An antibody Fv against a Pseudomonas carrier domain-containing protein

Our starting design is an antibody Fv that sits with both chains against helices and adjoining loops of a carrier domain-containing protein from Pseudomonas. Every structure and outcome here is a computed prediction, untested by experiment.

The target sequence: MSQQQIAQWLREHLAGLLKLDLAQVDSALAFDEYGVASRDAVGMIGELGEWLERELDPALVYDYPSIDELSNHLSTLTRAEP

The starting design, numbered sequentially along each chain: VH: QVQLLESGGGLVQPGGSLRLSCAASGFTFSDYAMSWVRQAPGKGLEWVSGIRENGGSTYYADSVKGRFTISRDNSKNTLYLQMNSLRAEDTAVYYCARNILPKSQSRIFAYWGQGTLVTVSS VL: QSVLTQPPSASGTPGQRVTISCSGSSSNGVSLLVSWYQQLPGTAPKLLIYKDDQRPSGVPDRFSGSKSGTSASLAISGLQSEDEADYYCSAMDLILDALVFGGGTKLTVL

Computed backbone of the complex, before any changes:
Amino acid sequence: MSQQQIAQWLREHLAGLLKLDLAQVDSALAFDEYGVASRDAVGMIGELGEWLERELDPALVYDYPSIDELSNHLSTLTRAEP
Amino acid sequence: QVQLLESGGGLVQPGGSLRLSCAASGFTFSDYAMSWVRQAPGKGLEWVSGIRENGGSTYYADSVKGRFTISRDNSKNTLYLQMNSLRAEDTAVYYCARNILPKSQSRIFAYWGQGTLVTVSS
Amino acid sequence: QSVLTQPPSASGTPGQRVTISCSGSSSNGVSLLVSWYQQLPGTAPKLLIYKDDQRPSGVPDRFSGSKSGTSASLAISGLQSEDEADYYCSAMDLILDALVFGGGTKLTVL
Repeated sequence: MSQQQIAQWLREHLAGLLKLDLAQVDSALAFDEYGVASRDAVGMIGELGEWLERELDPALVYDYPSIDELSNHLSTLTRAEP
Repeated sequence: QVQLLESGGGLVQPGGSLRLSCAASGFTFSDYAMSWVRQAPGKGLEWVSGIRENGGSTYYADSVKGRFTISRDNSKNTLYLQMNSLRAEDTAVYYCARNILPKSQSRIFAYWGQGTLVTVSS
Repeated sequence: QSVLTQPPSASGTPGQRVTISCSGSSSNGVSLLVSWYQQLPGTAPKLLIYKDDQRPSGVPDRFSGSKSGTSASLAISGLQSEDEADYYCSAMDLILDALVFGGGTKLTVL
């Protein structure tokens, strides 16, 4: 999965969660600055892990708290494939 | 080396106000979320307030909501806590604490100041 | 609000292994990012363990952390007299977007 594919998934998830158009989603803004509750942010990591077919640490949302930061980090994990 | 130096503590009457400062050095202050943690004499630790690295979000324990305001001035490398409507139960040593990683909201505190004592008494 | 329960005291003799528990309340949601702090008398707390089981640089490997469900433990092997201190766990409260500390455990080395 590329960073762009992961970022697009996250944009769509946040747009649905917050009832926003995709154009209203700022990929650089932190999830908590959107007003996303910690419970919903942790749930998003679980759903993202299901989509990636990979078990993700729910604490990732606190270390990489924006679409840009999280998608960049997760794309580096897929680059380790031989 | 990372240094955090609190100041502004002292004796104040109930209902009074104090402003605490925490001077930061040895790291890029604007990269790190910061918190205040207090400890009443002979008691345990209590997280009081936190603020994002850019000041864009602030957080408070229920015990201080509406009375305390956290802020930061990244141009001066300084964290603040404005404490209003002080009560006897606010008596504590107040610590400034820095998060372990830049831009993280995990509230894991690798660096602490030495603390400043606030005493609220008649 | 989540409550993190620690025993108020613990004790051991030099060379022994001691564990200190930290139990979360099930009524307040999931507790994440368990950390442990050591506080020597008259000093600021020092981080011993973060993210449940990770040690920062400079913390001896005789300190270890673990978590199972809503319960976490700090283990100190090869107990030394300088380990006599107060120990605090902390975790995120996901419902309140707050950090919670346990009540603390006073460890006595006999």

The heavy chain's contacts are mostly polar. Its R52 forms a salt bridge with target D32, and its Y59 hydrogen bonds to the same residue. Heavy-chain S104 and Q105 bond to the backbone of target Y62, and S104 also reaches target D63. In the light chain, L32, L33, M92 and L94 cover target S38, V42, P58, A59 and Y62, while K51 pairs with target D63 and D97 bonds to target S38. This is our baseline until a step improves on it.

Give me a call on light-chain M92V: keep, cut, or indifferent? Cut; predicted binding worsens sharply. The methionine, in CDR-L3, rests against target Y62, and the valine variant cannot be placed reliably. A shorter, branched side chain may fit poorly among these particular neighbours.

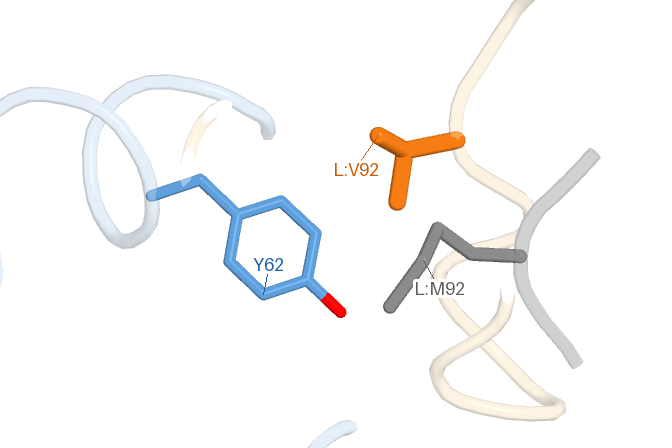
Light-chain M92V beside target Y62, with the old side chain gray, the new one orange and the target blue. The close-ups each come from a single predicted structure, whose polar contacts are dashed; the text counts only contacts that most of the models share.

Will heavy-chain S57R and S104Y let the binder engage the target more strongly? No, far less strongly, by prediction. S57 in CDR-H2 only grazes target D32 and E33, whereas S104 in CDR-H3 bonds to target Y62 and D63. No dependable pose emerges. A ring may be too bulky for the place S104 occupies, but either swap could be responsible.

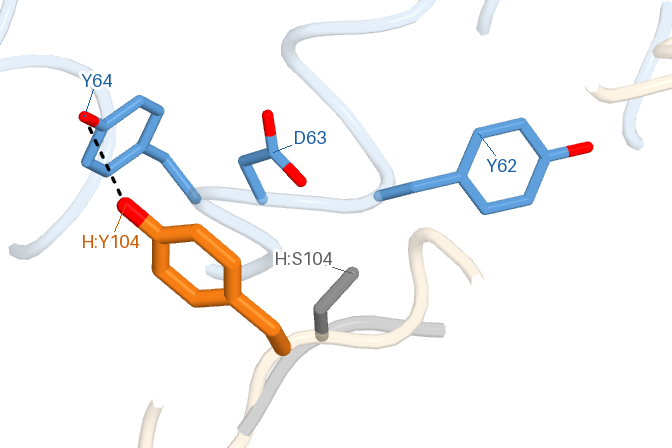
Heavy-chain S104Y with target Y62, D63 and Y64.

If we make heavy-chain R52M and Q105S, do we lose affinity? Yes, predicted affinity falls steeply, and the binder's position becomes uncertain. Methionine has no charge to sustain the CDR-H2 salt bridge with target D32. Q105 bonds to target Y62 backbone to backbone, as serine could too, so the lost arginine is a plausible cause, though neither swap is tried alone.

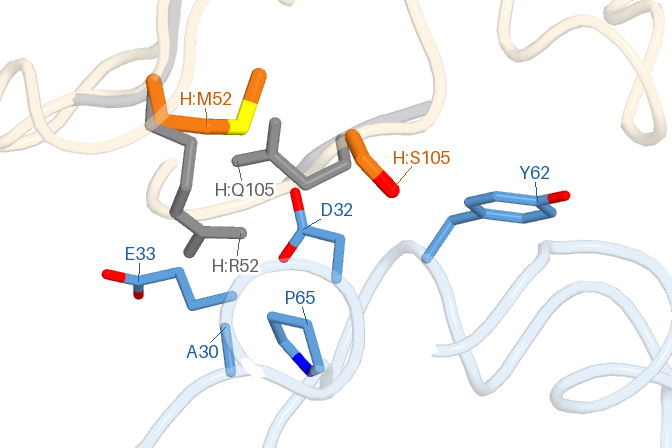
Heavy-chain R52M and Q105S laid onto the baseline pose, near target D32, E33 and Y62.

What is your call on heavy-chain S57N with S104F: keep, cut, or indifferent? Cut; modelled binding is far worse, with no settled pose. Phenylalanine lacks the hydroxyl that S104 offers target Y62 and D63. A second poor result with a ring suggests this spot suits a small polar residue, although position 57 has again changed too.

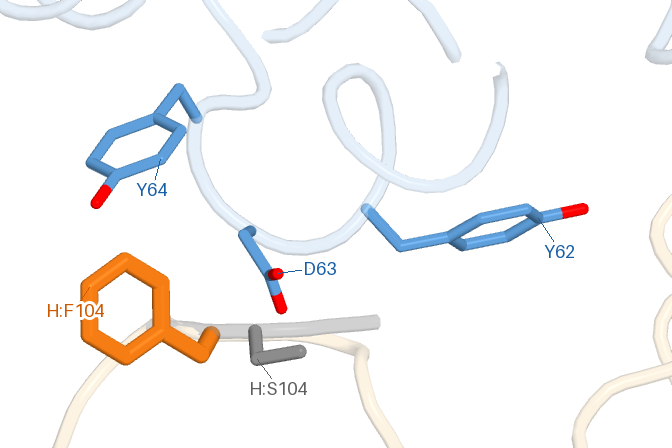
Heavy-chain S104F with target Y62, D63 and Y64.

Will light-chain K51T and L94V make the binder hold on more strongly? No, it is predicted to hold less strongly. Threonine cannot replace the CDR-L2 lysine's salt bridge to target D63, and valine has less reach than the CDR-L3 leucine that lies against target S38 and V42. Either loss could matter, and there is no trustworthy structure to consult.

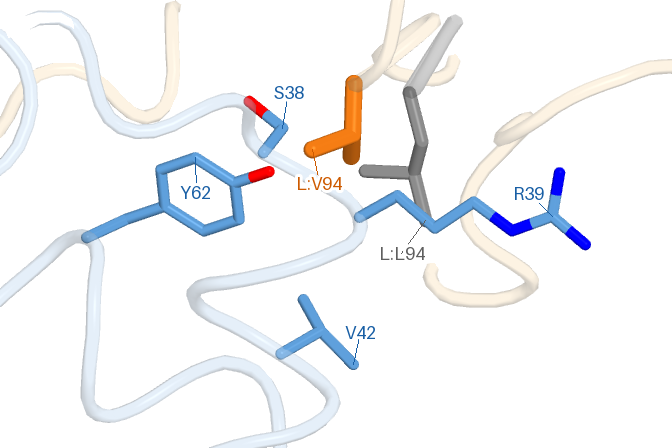
Light-chain L94V laid onto the baseline pose, near target S38, R39, V42 and Y62.

If we make heavy-chain N54G, do we lose affinity? Yes, computed affinity falls. This CDR-H2 asparagine only brushes target E33, and the variant finds no clear placement, so contacts explain little. Glycine may leave the loop too flexible.

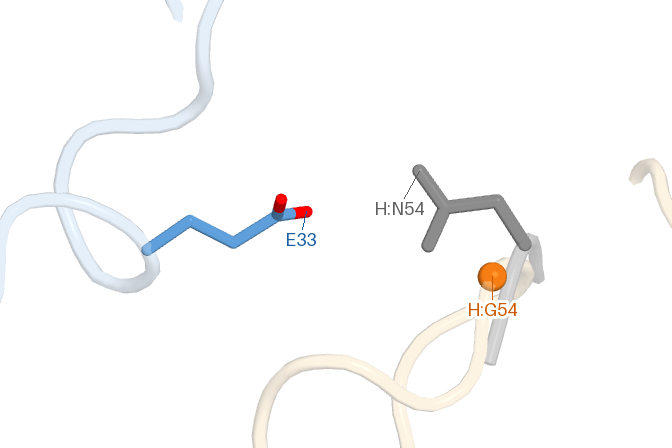
Heavy-chain N54G near target E33.

Give me a call on heavy-chain G56A with P102K: keep, cut, or indifferent? Cut; predicted binding worsens greatly, and the pose is in doubt. G56 in CDR-H2 hardly meets target E33, and P102 in CDR-H3 has no lasting contact. Glycine and proline often set a loop's shape, so the damage may be indirect.

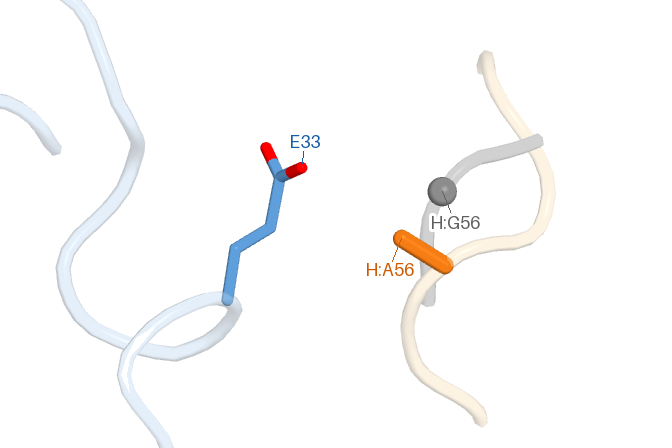
Heavy-chain G56A near target E33.

Will light-chain L33H and L94Y let the binder engage more strongly? Yes, more strongly in the prediction, and this becomes the baseline. In CDR-L1, L33 lies against target A59 and Y62; histidine instead hydrogen bonds to target D57, giving that acid a polar partner. Y94 keeps the contact with target V42 and makes a backbone bond to target R39. Elsewhere, heavy-chain S106 gains a bond to target D63, and heavy-chain Q105 settles against target Y62 as S104 loses its bond there. The credit belongs to the pair.

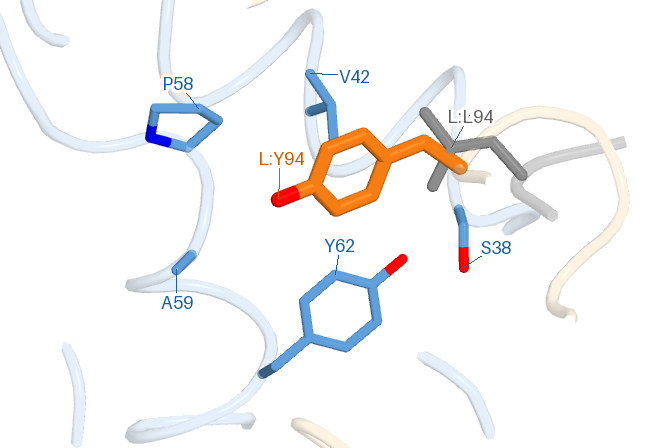
Light-chain L94Y among target S38, V42, P58, A59 and Y62.

If we make heavy-chain S57P, do we lose affinity? Yes, modelled affinity falls. In this baseline the serine hydrogen bonds to target D32, whereas proline merely leans on target D32 and E33. Light-chain Y94 also loses its backbone bond, though heavy-chain S104 regains one. Proline's rigid ring may distort the loop.

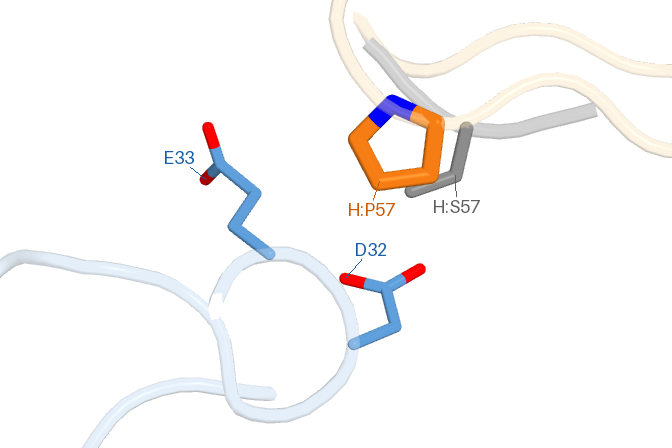
Heavy-chain S57P beside target D32 and E33.

Your call on heavy-chain K103G with Q105T: keep, cut, or indifferent? Cut; computed binding is much worse. Position 103 in CDR-H3 only skims the target before and after, and T105 keeps the backbone bond to target Y62 and adds another. Yet heavy-chain S57 and S104 lose their bonds to target D32 and D63, and light-chain Y94 its bond to target R39. Glycine may loosen the loop and shift the binder.

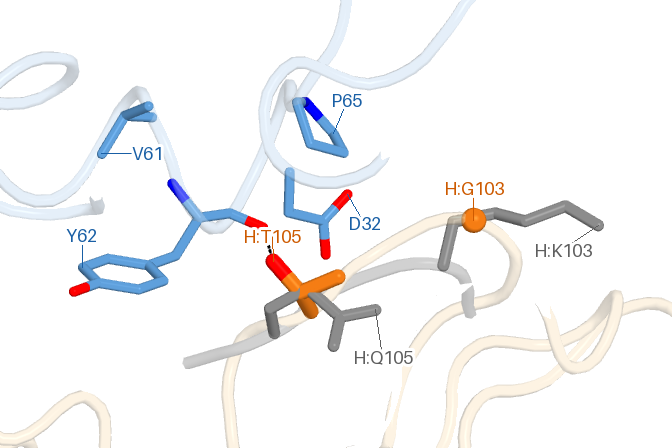
Heavy-chain K103G and Q105T with target D32, V61, Y62 and P65.

Will heavy-chain Y59K let the binder engage more strongly? No, less strongly, as modelled. The CDR-H2 tyrosine hydrogen bonds to target D32, while lysine makes no consistent contact, and heavy-chain Q105 stops resting against target Y62. An opposite charge seems of little use unless it is held in place.

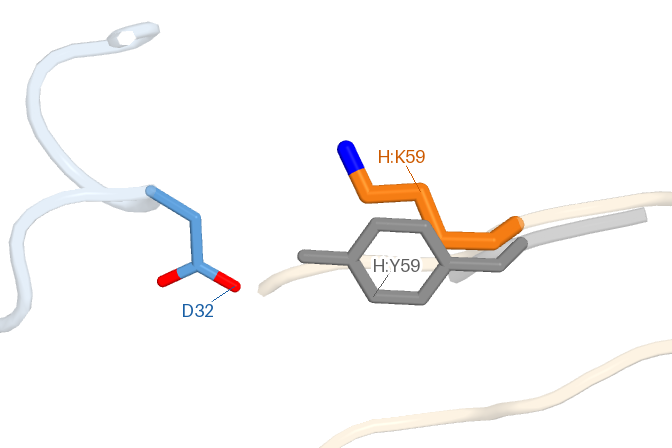
Heavy-chain Y59K near target D32.

If we make heavy-chain S106F and light-chain H33Y, do we lose affinity? Yes, predicted affinity drops steeply, leaving no reliable pose. S106, in CDR-H3, bonds to target D63, and H33 to target D57. Larger side chains may crowd either acid, and we cannot separate the effects.

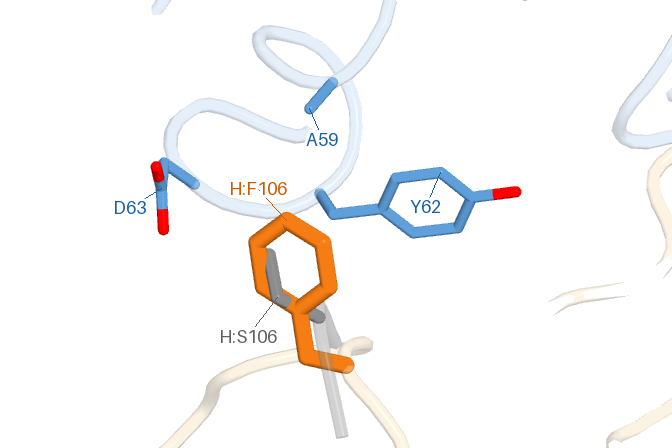
Heavy-chain S106F with target A59, Y62 and D63.

Give me a call on heavy-chain N54T with Q105T: keep, cut, or indifferent? Keep; predicted binding improves, and both join the baseline. T54 turns a glancing touch on target E33 into a hydrogen bond, a natural role for a hydroxyl beside an acid. T105 retains the backbone bond to target Y62 without glutamine's packing, and heavy-chain R52 gains contact with target A30 and P65. Since Q105T also appears in a losing pair, its partner swap seems to matter.

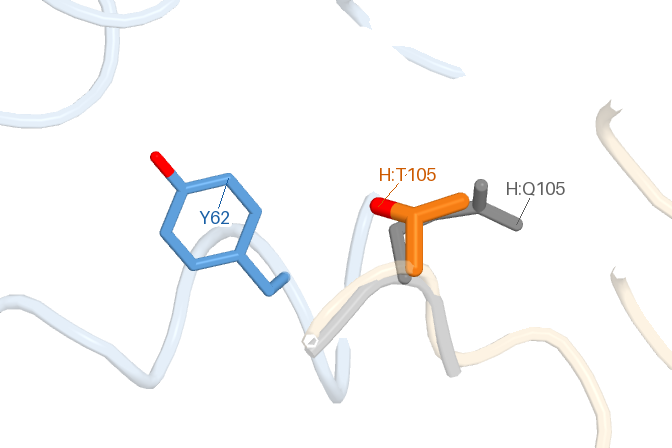
Heavy-chain Q105T beside target Y62.

Will heavy-chain S57A let the binder engage more strongly? Yes, it is expected to, and we carry it forward. Alanine stays against target D32 but gives up serine's hydrogen bond. Heavy-chain S106 also loses its bond to target D63, and light-chain V30 its contact with target P58, so contacts do not explain the gain. Smallness may matter more here than a hydroxyl.

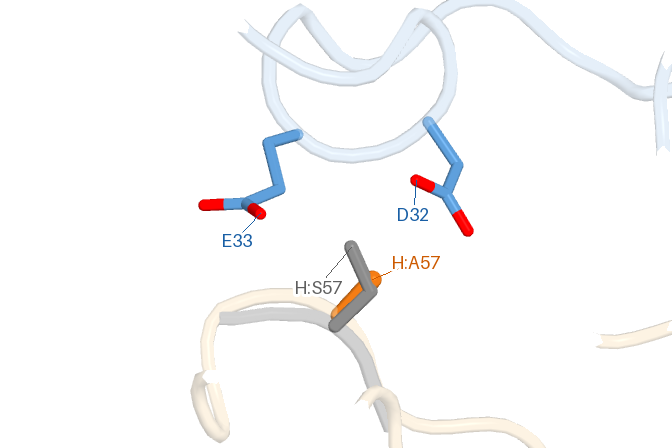
Heavy-chain S57A beside target D32 and E33.

If we make light-chain M92V and Y94L, do we lose affinity? No, predicted affinity is about the same, and the baseline stands. V92 still touches target Y62. Where Y94 lies on target R39 and V42, leucine covers target P58, A59 and Y62 and bonds through its backbone to target S38, while light-chain D97 loses its bond there. The same V92 and L94 fare badly in the first step, so the swaps adopted since may make valine tolerable.

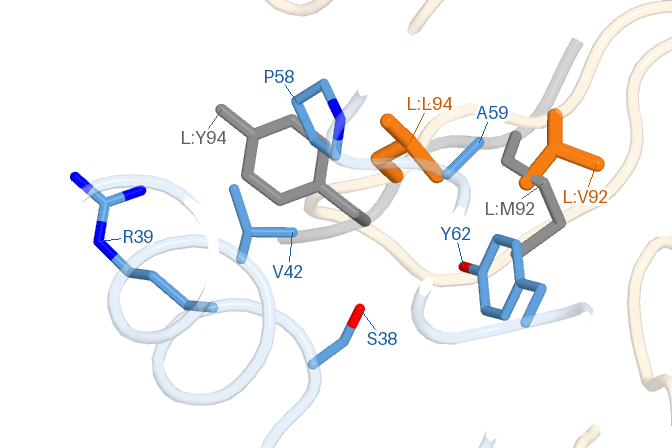
Light-chain M92V and Y94L among target S38, R39, V42, P58, A59 and Y62.

The best design carries heavy-chain N54T, S57A and Q105T with light-chain L33H and L94Y. It is predicted to bind far better than the start, with a confidently modelled interface.

Its sequence: VH: QVQLLESGGGLVQPGGSLRLSCAASGFTFSDYAMSWVRQAPGKGLEWVSGIRETGGATYYADSVKGRFTISRDNSKNTLYLQMNSLRAEDTAVYYCARNILPKSTSRIFAYWGQGTLVTVSS VL: QSVLTQPPSASGTPGQRVTISCSGSSSNGVSLHVSWYQQLPGTAPKLLIYKDDQRPSGVPDRFSGSKSGTSASLAISGLQSEDEADYYCSAMDYILDALVFGGGTKLTVL

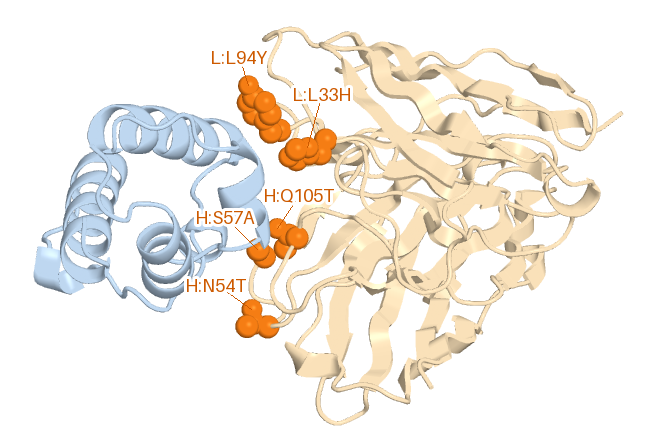
The whole final complex, with the target pale blue, the binder pale orange and the changed side chains as orange spheres.

So what does this target want? The predictions favor well-placed partners for its acids: heavy-chain R52 and Y59 for D32, heavy-chain T54 for E33, light-chain H33 for D57, and light-chain K51 with a small, polar heavy-chain S104 for D63. They favor a small alanine at heavy-chain 57 and a backbone bond from heavy-chain 105 to target Y62. In the light chain, M92 and Y94 supply hydrophobic bulk against target Y62, R39 and V42, while D97 bonds to target S38.

The predictions disfavor glycine at heavy-chain 54, proline at 57 and lysine at 59. Less certainly, because those swaps come in pairs, they discourage removing either salt bridge, putting rings at heavy-chain 104 or 106, and adding or removing other glycines and prolines in the heavy-chain loops.